Design review of a minibinder against a DUF2147 domain-containing protein

Target, the DUF2147 domain-containing protein: MNRFARYALGAGLALAAATAAFASPVGTWEIEMRDSRYEATMCGDGTQLCVRLIWLGNGAEQQPENIPYLNQLIINEATQTRPGEWKGQLNLYGHKAAGTITQVNENQITLQGCVLAVFCKSYEMYRYNG

Starting minibinder, 91 residues: SMPFDPLLKLIKEFAEPTVVKAAKKLFNAAKGEKDPKKAMEKLMASGSLSPEQLEFAREFKKQGHLDHFAEKVKEKPDAIEKDLAEVEAEQ

Predicted starting complex, target first:
Amino acid sequence: MNRFARYALGAGLALAAATAAFASPVGTWEIEMRDSRYEATMCGDGTQLCVRLIWLGNGAEQQPENIPYLNQLIINEATQTRPGEWKGQLNLYGHKAAGTITQVNENQITLQGCVLAVFCKSYEMYRYNG
Amino acid sequence: SMPFDPLLKLIKEFAEPTVVKAAKKLFNAAKGEKDPKKAMEKLMASGSLSPEQLEFAREFKKQGHLDHFAEKVKEKPDAIEKDLAEVEAEQ
């Protein structure tokens, strides 16, 4: 009895650790305001993250100043700082900020942009399947 | 509206040279002080800020940003200093 219980606990711990490895940032994401969608890909050395604006909607497509940035990267080669976290430069319409992407789970990413390291805004992004 | 509008407004505000210079003066007055907020308020009263810099600093205080900045100057002064230098270099 006690021998099998020890083995079961060890196996359970290994399975729990494996669940953290299933979350991938790759794919299509919609920002919480539902006015834009982004494609996230691995890039650079294969561990870095690239994010591209691929769709504007809910009125954002009607703003002429947004159109030139369609299909442009908002994040280029952000560096992985720990499992599920990337940091790099956030490029918004020709403007730059410090950007952090944190994967919350398979279907949710938080994007944070900061100025002076301390004035930040955060946005939730949700996986978009069409 | 534009995607990321709130963040974009922050970025544009801190891209202005007058704002960057005011923020740097506030930071330099506050860095290493026991009471960073009091040091920044003393700077604002000193006549050392230009009229435009003082207008920014007063609005910054009104919005609660001076309190927030004072706390962060104590917590992570090196990160703030690095970002100020980077923004200044892009001027």

The site has two parts. The binder's opening loop and first helix lie against a largely nonpolar strand surface that includes target Tyr38, Leu92 and Tyr123. The later helices, with binder Phe14, surround a hydrophobic stretch from target Val115 to Phe119. All structures and changes in binding here come from a computational model, and none is measured. Each design edits the baseline, the best binder up to that point.

Design 1. The variant with alanine in place of Phe4 and isoleucine in place of Leu8 is predicted to bind far worse than the baseline. Phe4, in the opening loop, contacts target Ile31, Tyr38, Ile74, Leu92, Leu111 and Tyr123, while Leu8, in helix 1, meets target Tyr93 and His95. The variant cannot be placed reliably on the target. Losing the ring is a plausible cause, but this design does not separate the edits. Neither is kept.

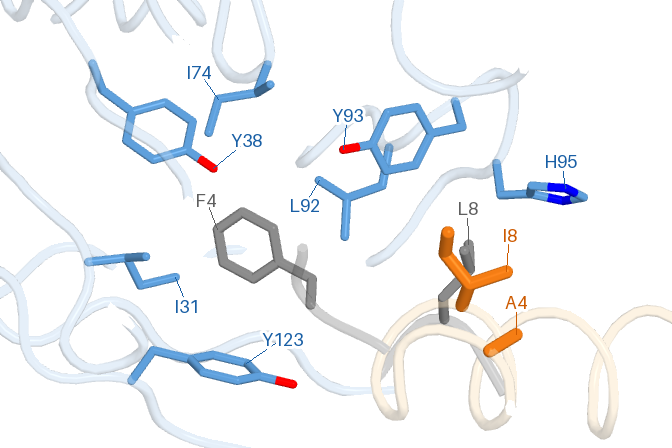
Alanine in place of Phe4 and isoleucine in place of Leu8, overlaid on the earlier pose, with old side chains gray, new ones orange and target residues, including Tyr38, Leu92 and Tyr93, blue. The close-ups each come from a single predicted structure, whose polar contacts are dashed; the text counts only contacts that most of the models share.

Design 2. Leucine in place of Pro6 registers as essentially no change in predicted binding. Either residue at this helix 1 position rests against target Lys121, and small contact shifts nearby bring no net benefit. Proline stays.

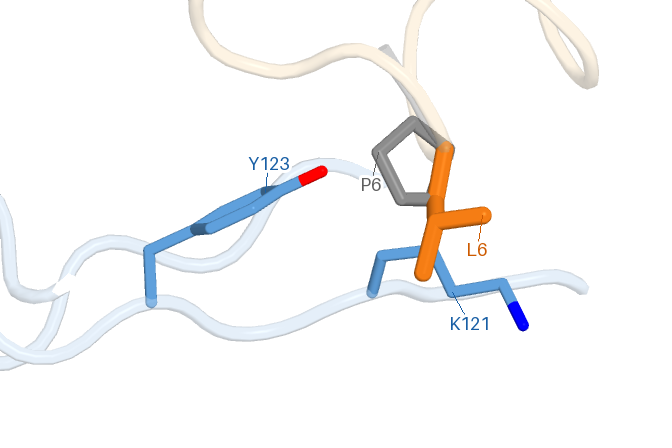
Leucine in place of Pro6, beside target Lys121 and Tyr123.

Design 3. Incorporating leucine in place of Met2 and arginine in place of Phe60 is expected to reduce affinity. In the opening loop, Leu2 keeps target Glu65 but loses Asn66 and Tyr93. In helix 4, Arg60 still meets target Phe119, but offers it a charged neighbour instead of an aromatic one. Either edit could be responsible, and both are dropped.

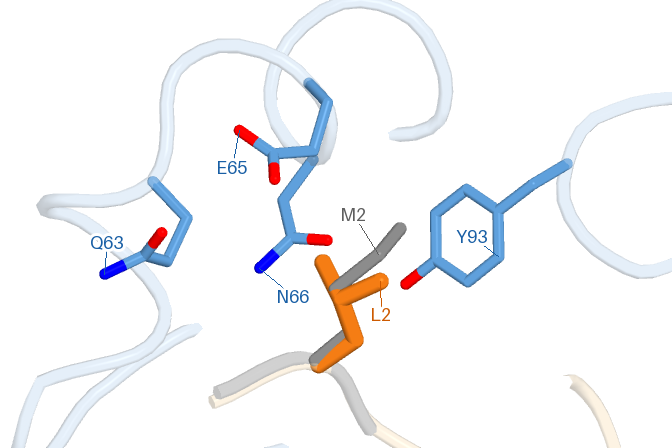
Leucine in place of Met2, near target Glu65, Asn66 and Tyr93.

Design 4. The computed effect of isoleucine in place of Phe4 and alanine in place of Phe60 is a large reduction in binding. The edits remove one ring from the target's strand surface and another from target Phe119, and no dependable bound structure emerges. Smaller aliphatic groups probably cannot replace that packing, though each edit's share is unknown. The baseline stands.

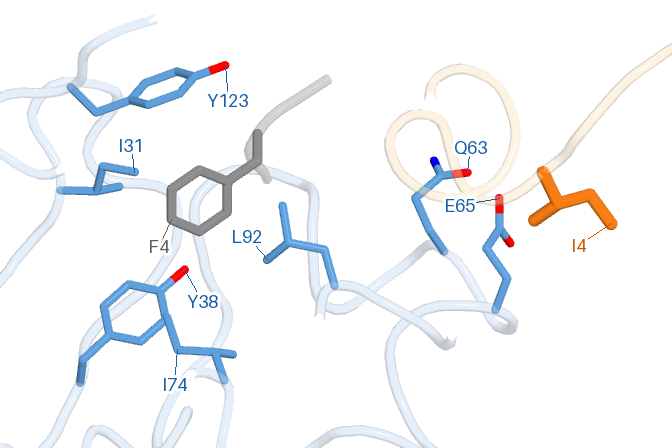
Isoleucine in place of Phe4, overlaid on the earlier pose near target Ile31, Tyr38, Leu92 and Tyr123.

Design 5. With tyrosine in place of Ile80, modelled binding is greatly reduced. Ile80, in helix 6, sits against target Val118, whereas the variant's position on the target is uncertain. A long, polar-tipped ring may not fit where the compact side chain does. Isoleucine stays.

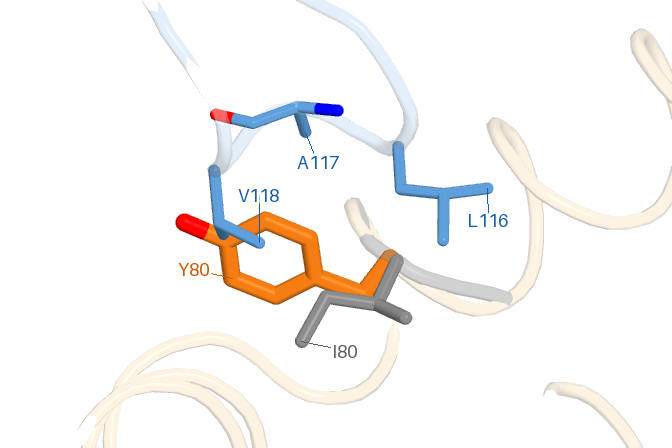
Tyrosine in place of Ile80, overlaid on the earlier pose beside target Leu116, Ala117 and Val118.

Design 6. The variant with tyrosine in place of Phe14 looks, in prediction, like a worse binder than the baseline. This helix 1 ring still touches target Val115, Leu116 and Phe119, but binder His68 and Phe69 both lose target Phe119. The added hydroxyl may unsettle this nonpolar cluster, and the edit is dropped.

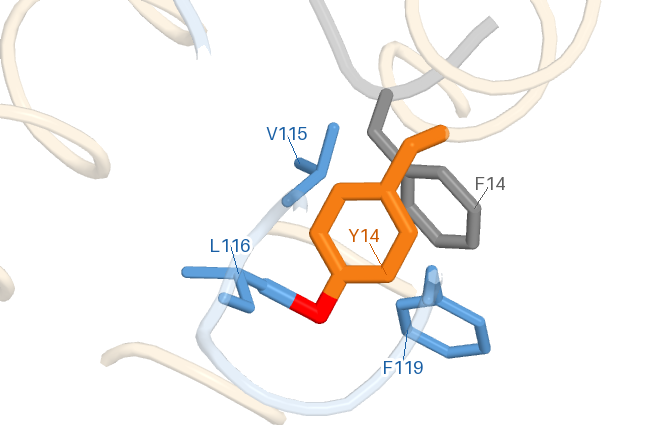
Tyrosine in place of Phe14, with target Val115, Leu116 and Phe119.

Design 7. Tyrosine in place of His68 comes out as a predicted improvement on the baseline. From helix 5, both residues hydrogen-bond to the backbone of target Val118 and contact target Phe119, but tyrosine also presses against Val118. The larger ring probably helps by covering more hydrophobic surface while preserving the bond. Elsewhere, binder Leu10 gains target Val115, and binder Lys76 loses its hydrogen bond to the backbone of target Ala117. Tyr68 joins the baseline.

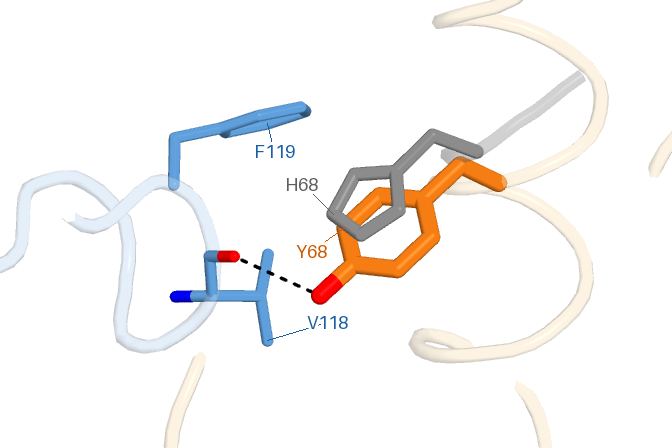
Tyrosine in place of His68, with target Val118 and Phe119.

Design 8. Incorporating phenylalanine in place of Leu7 is expected to reduce affinity sharply. Leu7, in helix 1, lies against target Leu92, Gly113, Lys121 and Tyr123, with a hydrogen bond from its backbone to Tyr123. The ring reaches new partners, including target Leu90 and Ala97, but gives up Leu92 and that bond, while binder Leu10 and Ile11 also lose contacts. Its bulk may shift the helix off its seat. Leucine stays.

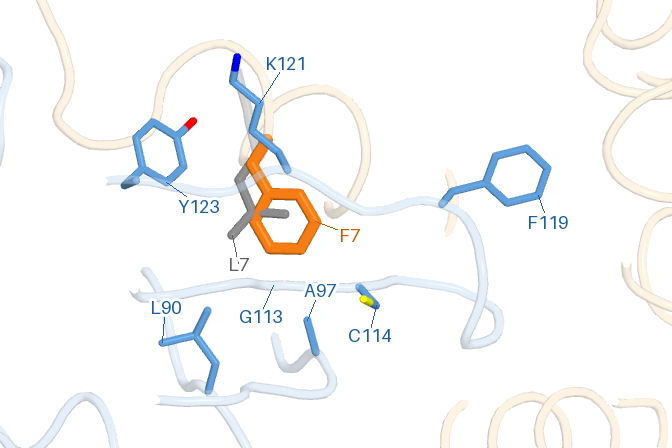
Phenylalanine in place of Leu7, near target Leu90, Ala97, Gly113, Lys121 and Tyr123.

Design 9. The computed effect of asparagine in place of Lys76 is a large loss of binding. Lysine reaches from a loop to target Val118, probably using its hydrocarbon stem, while the shorter asparagine finds no lasting partner. Binder Pro3 also loses target Ala60. These modest changes do not fully explain so large a drop. Lysine stays.

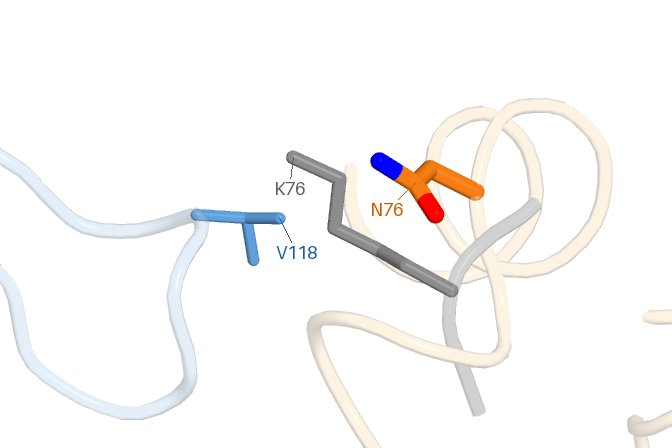
Asparagine in place of Lys76, with target Val118.

Design 10. With histidine in place of Phe4, predicted binding is greatly reduced. Phenylalanine's broad hydrophobic packing disappears, His4 holds no consistent contact, and binder Met2 and Pro3 lose partners too. A new hydrogen bond from binder Asp5 to target Tyr123 does not compensate. This edit isolates position 4 and, consistent with designs 1 and 4, suggests a need for a large nonpolar ring. The baseline stands.

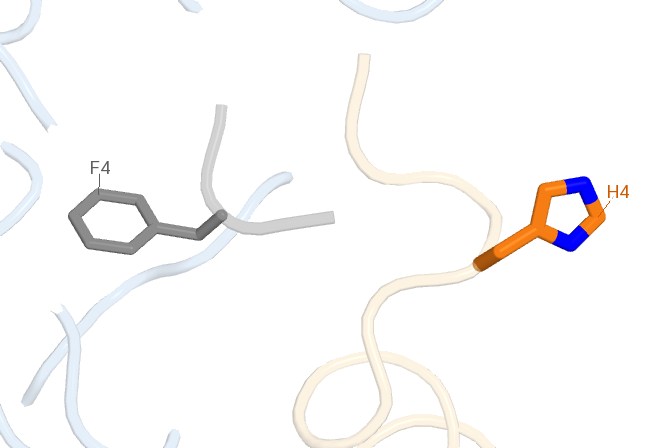
Histidine in place of Phe4, with the old binder overlaid on the new pose.

Design 11. The variant with arginine in place of Lys12 and serine in place of Asp83 is predicted to be a better binder than the baseline. In helix 1, Arg12 only grazes target His95, which lysine rests against. In helix 6, Ser83 keeps contact with target Leu116 and hydrogen-bonds to its backbone, whereas aspartate bonds to that of target Ala117. A small neutral group may suit this hydrophobic loop better, but neither edit is tested alone. Both are carried forward.

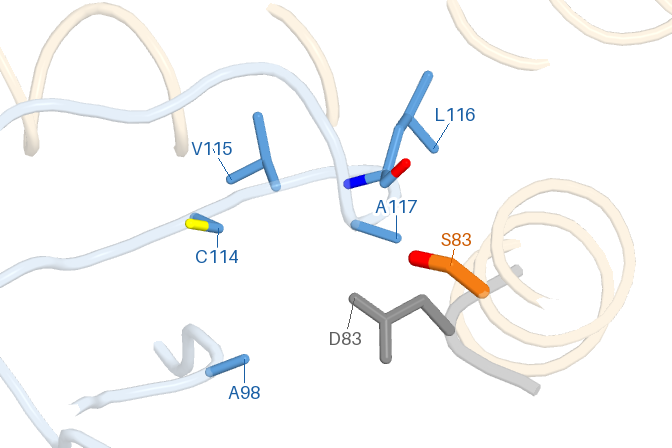
Serine in place of Asp83, near target Val115, Leu116 and Ala117.

Design 12. Isoleucine in place of Leu8 registers as an improvement in modelled binding. Leucine in this baseline contacts target Leu92 and Tyr93. Isoleucine keeps both and adds target His95, so its branching may fit this surface better. That points to Ala4 as the likely liability in design 1, although the baselines differ. Ile8 is kept.

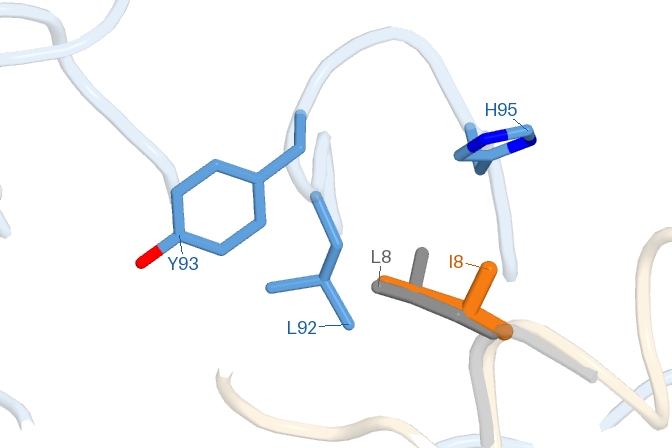
Isoleucine in place of Leu8, with target Leu92, Tyr93 and His95.

Design 13. Incorporating alanine in place of Ile11 and histidine in place of Tyr68 is expected to reduce affinity. Ile11, in helix 1, covers target His95, Ala97 and Val115, a patch that alanine merely brushes. His68 keeps the hydrogen bond to target Val118 but loses the packing against it. Undoing design 7 probably accounts for some of the loss, leaving alanine's own cost uncertain. Neither edit is kept.

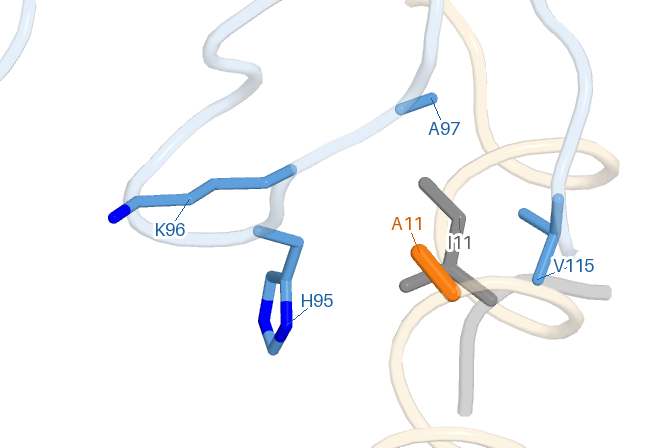
Alanine in place of Ile11, with target His95, Lys96, Ala97 and Val115.

Design 14. The computed effect of serine in place of Ala23 is about neutral. This helix 2 position has only marginal contact with target Leu116 either way, so the hydroxyl likely has little to act on. Alanine stays.

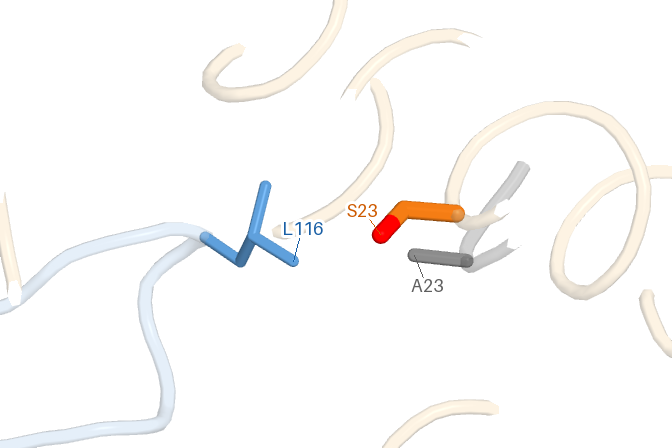
Serine in place of Ala23, with target Leu116.

Design 15. With aspartate in place of Pro6, predicted binding is roughly maintained. Aspartate loses target Tyr123 and keeps target Lys121, with no evident gain from the opposite charges. Together with design 2, this suggests a tolerant position. The baseline is unchanged.

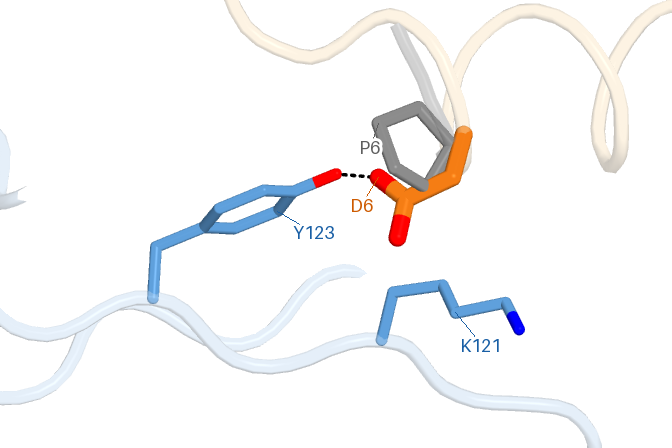
Aspartate in place of Pro6, beside target Lys121 and Tyr123.

Design 16. The variant with valine in place of Pro3 is modelled as a worse binder than the baseline. Proline contacts target Asp35, Ser36, Ala60 and Tyr93. Valine keeps only Ser36 and Tyr93, although its backbone gains a hydrogen bond to the latter. Proline's rigid ring may hold the opening loop in a better-fitting shape, and it stays.

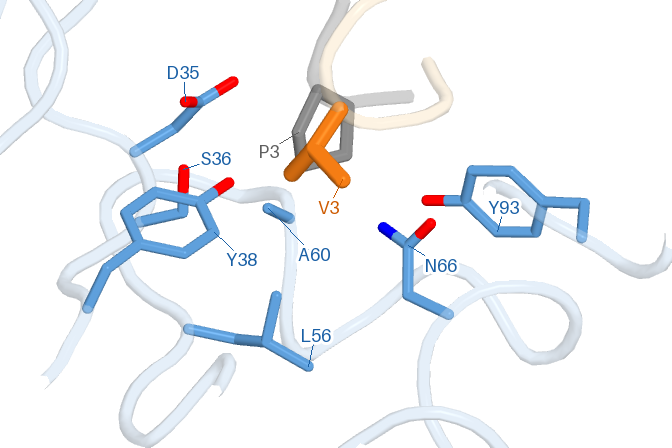
Valine in place of Pro3, near target Asp35, Ser36, Ala60 and Tyr93.

The best overall is design 12, which carries Ile8, Arg12, Tyr68 and Ser83. It is predicted to bind far better than the start, and its interface is modelled with confidence.

Final sequence: SMPFDPLIKLIREFAEPTVVKAAKKLFNAAKGEKDPKKAMEKLMASGSLSPEQLEFAREFKKQGHLDYFAEKVKEKPDAIEKSLAEVEAEQ

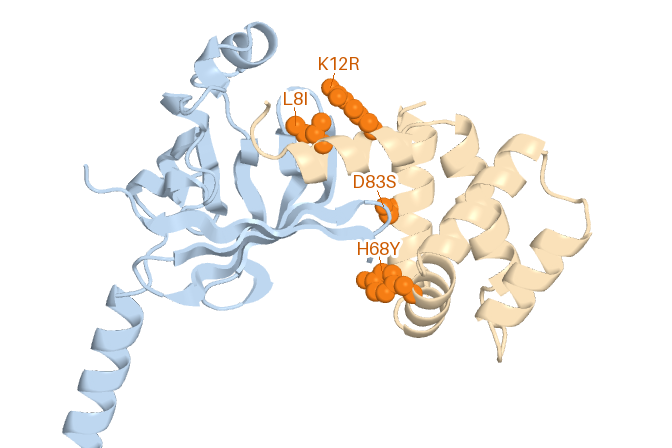
The final complex, with the target pale blue, the binder pale orange and side chains that differ from the start as orange spheres.

On the target's strand surface, the predictions favor closely fitted nonpolar binder residues: phenylalanine at 4, leucine at 7, isoleucine at 8, proline at 3 and probably isoleucine at 11. Around target Val115 to Phe119, they favor a binder with phenylalanine at 14, a long lysine at 76 and a compact isoleucine at 80, with tyrosine at 68 supplying both packing and a hydrogen bond to the target backbone. Binder Arg12 and Ser83 are favored as a pair, and in the final model they hydrogen-bond to target His95 and the backbone of target Leu116, respectively.

Binder positions 6 and 23 tolerate the edits tried. The predictions argue against a smaller or more polar residue at 4, aromatic bulk at 7 or 80, a ring hydroxyl at 14 and a short polar side chain at 76.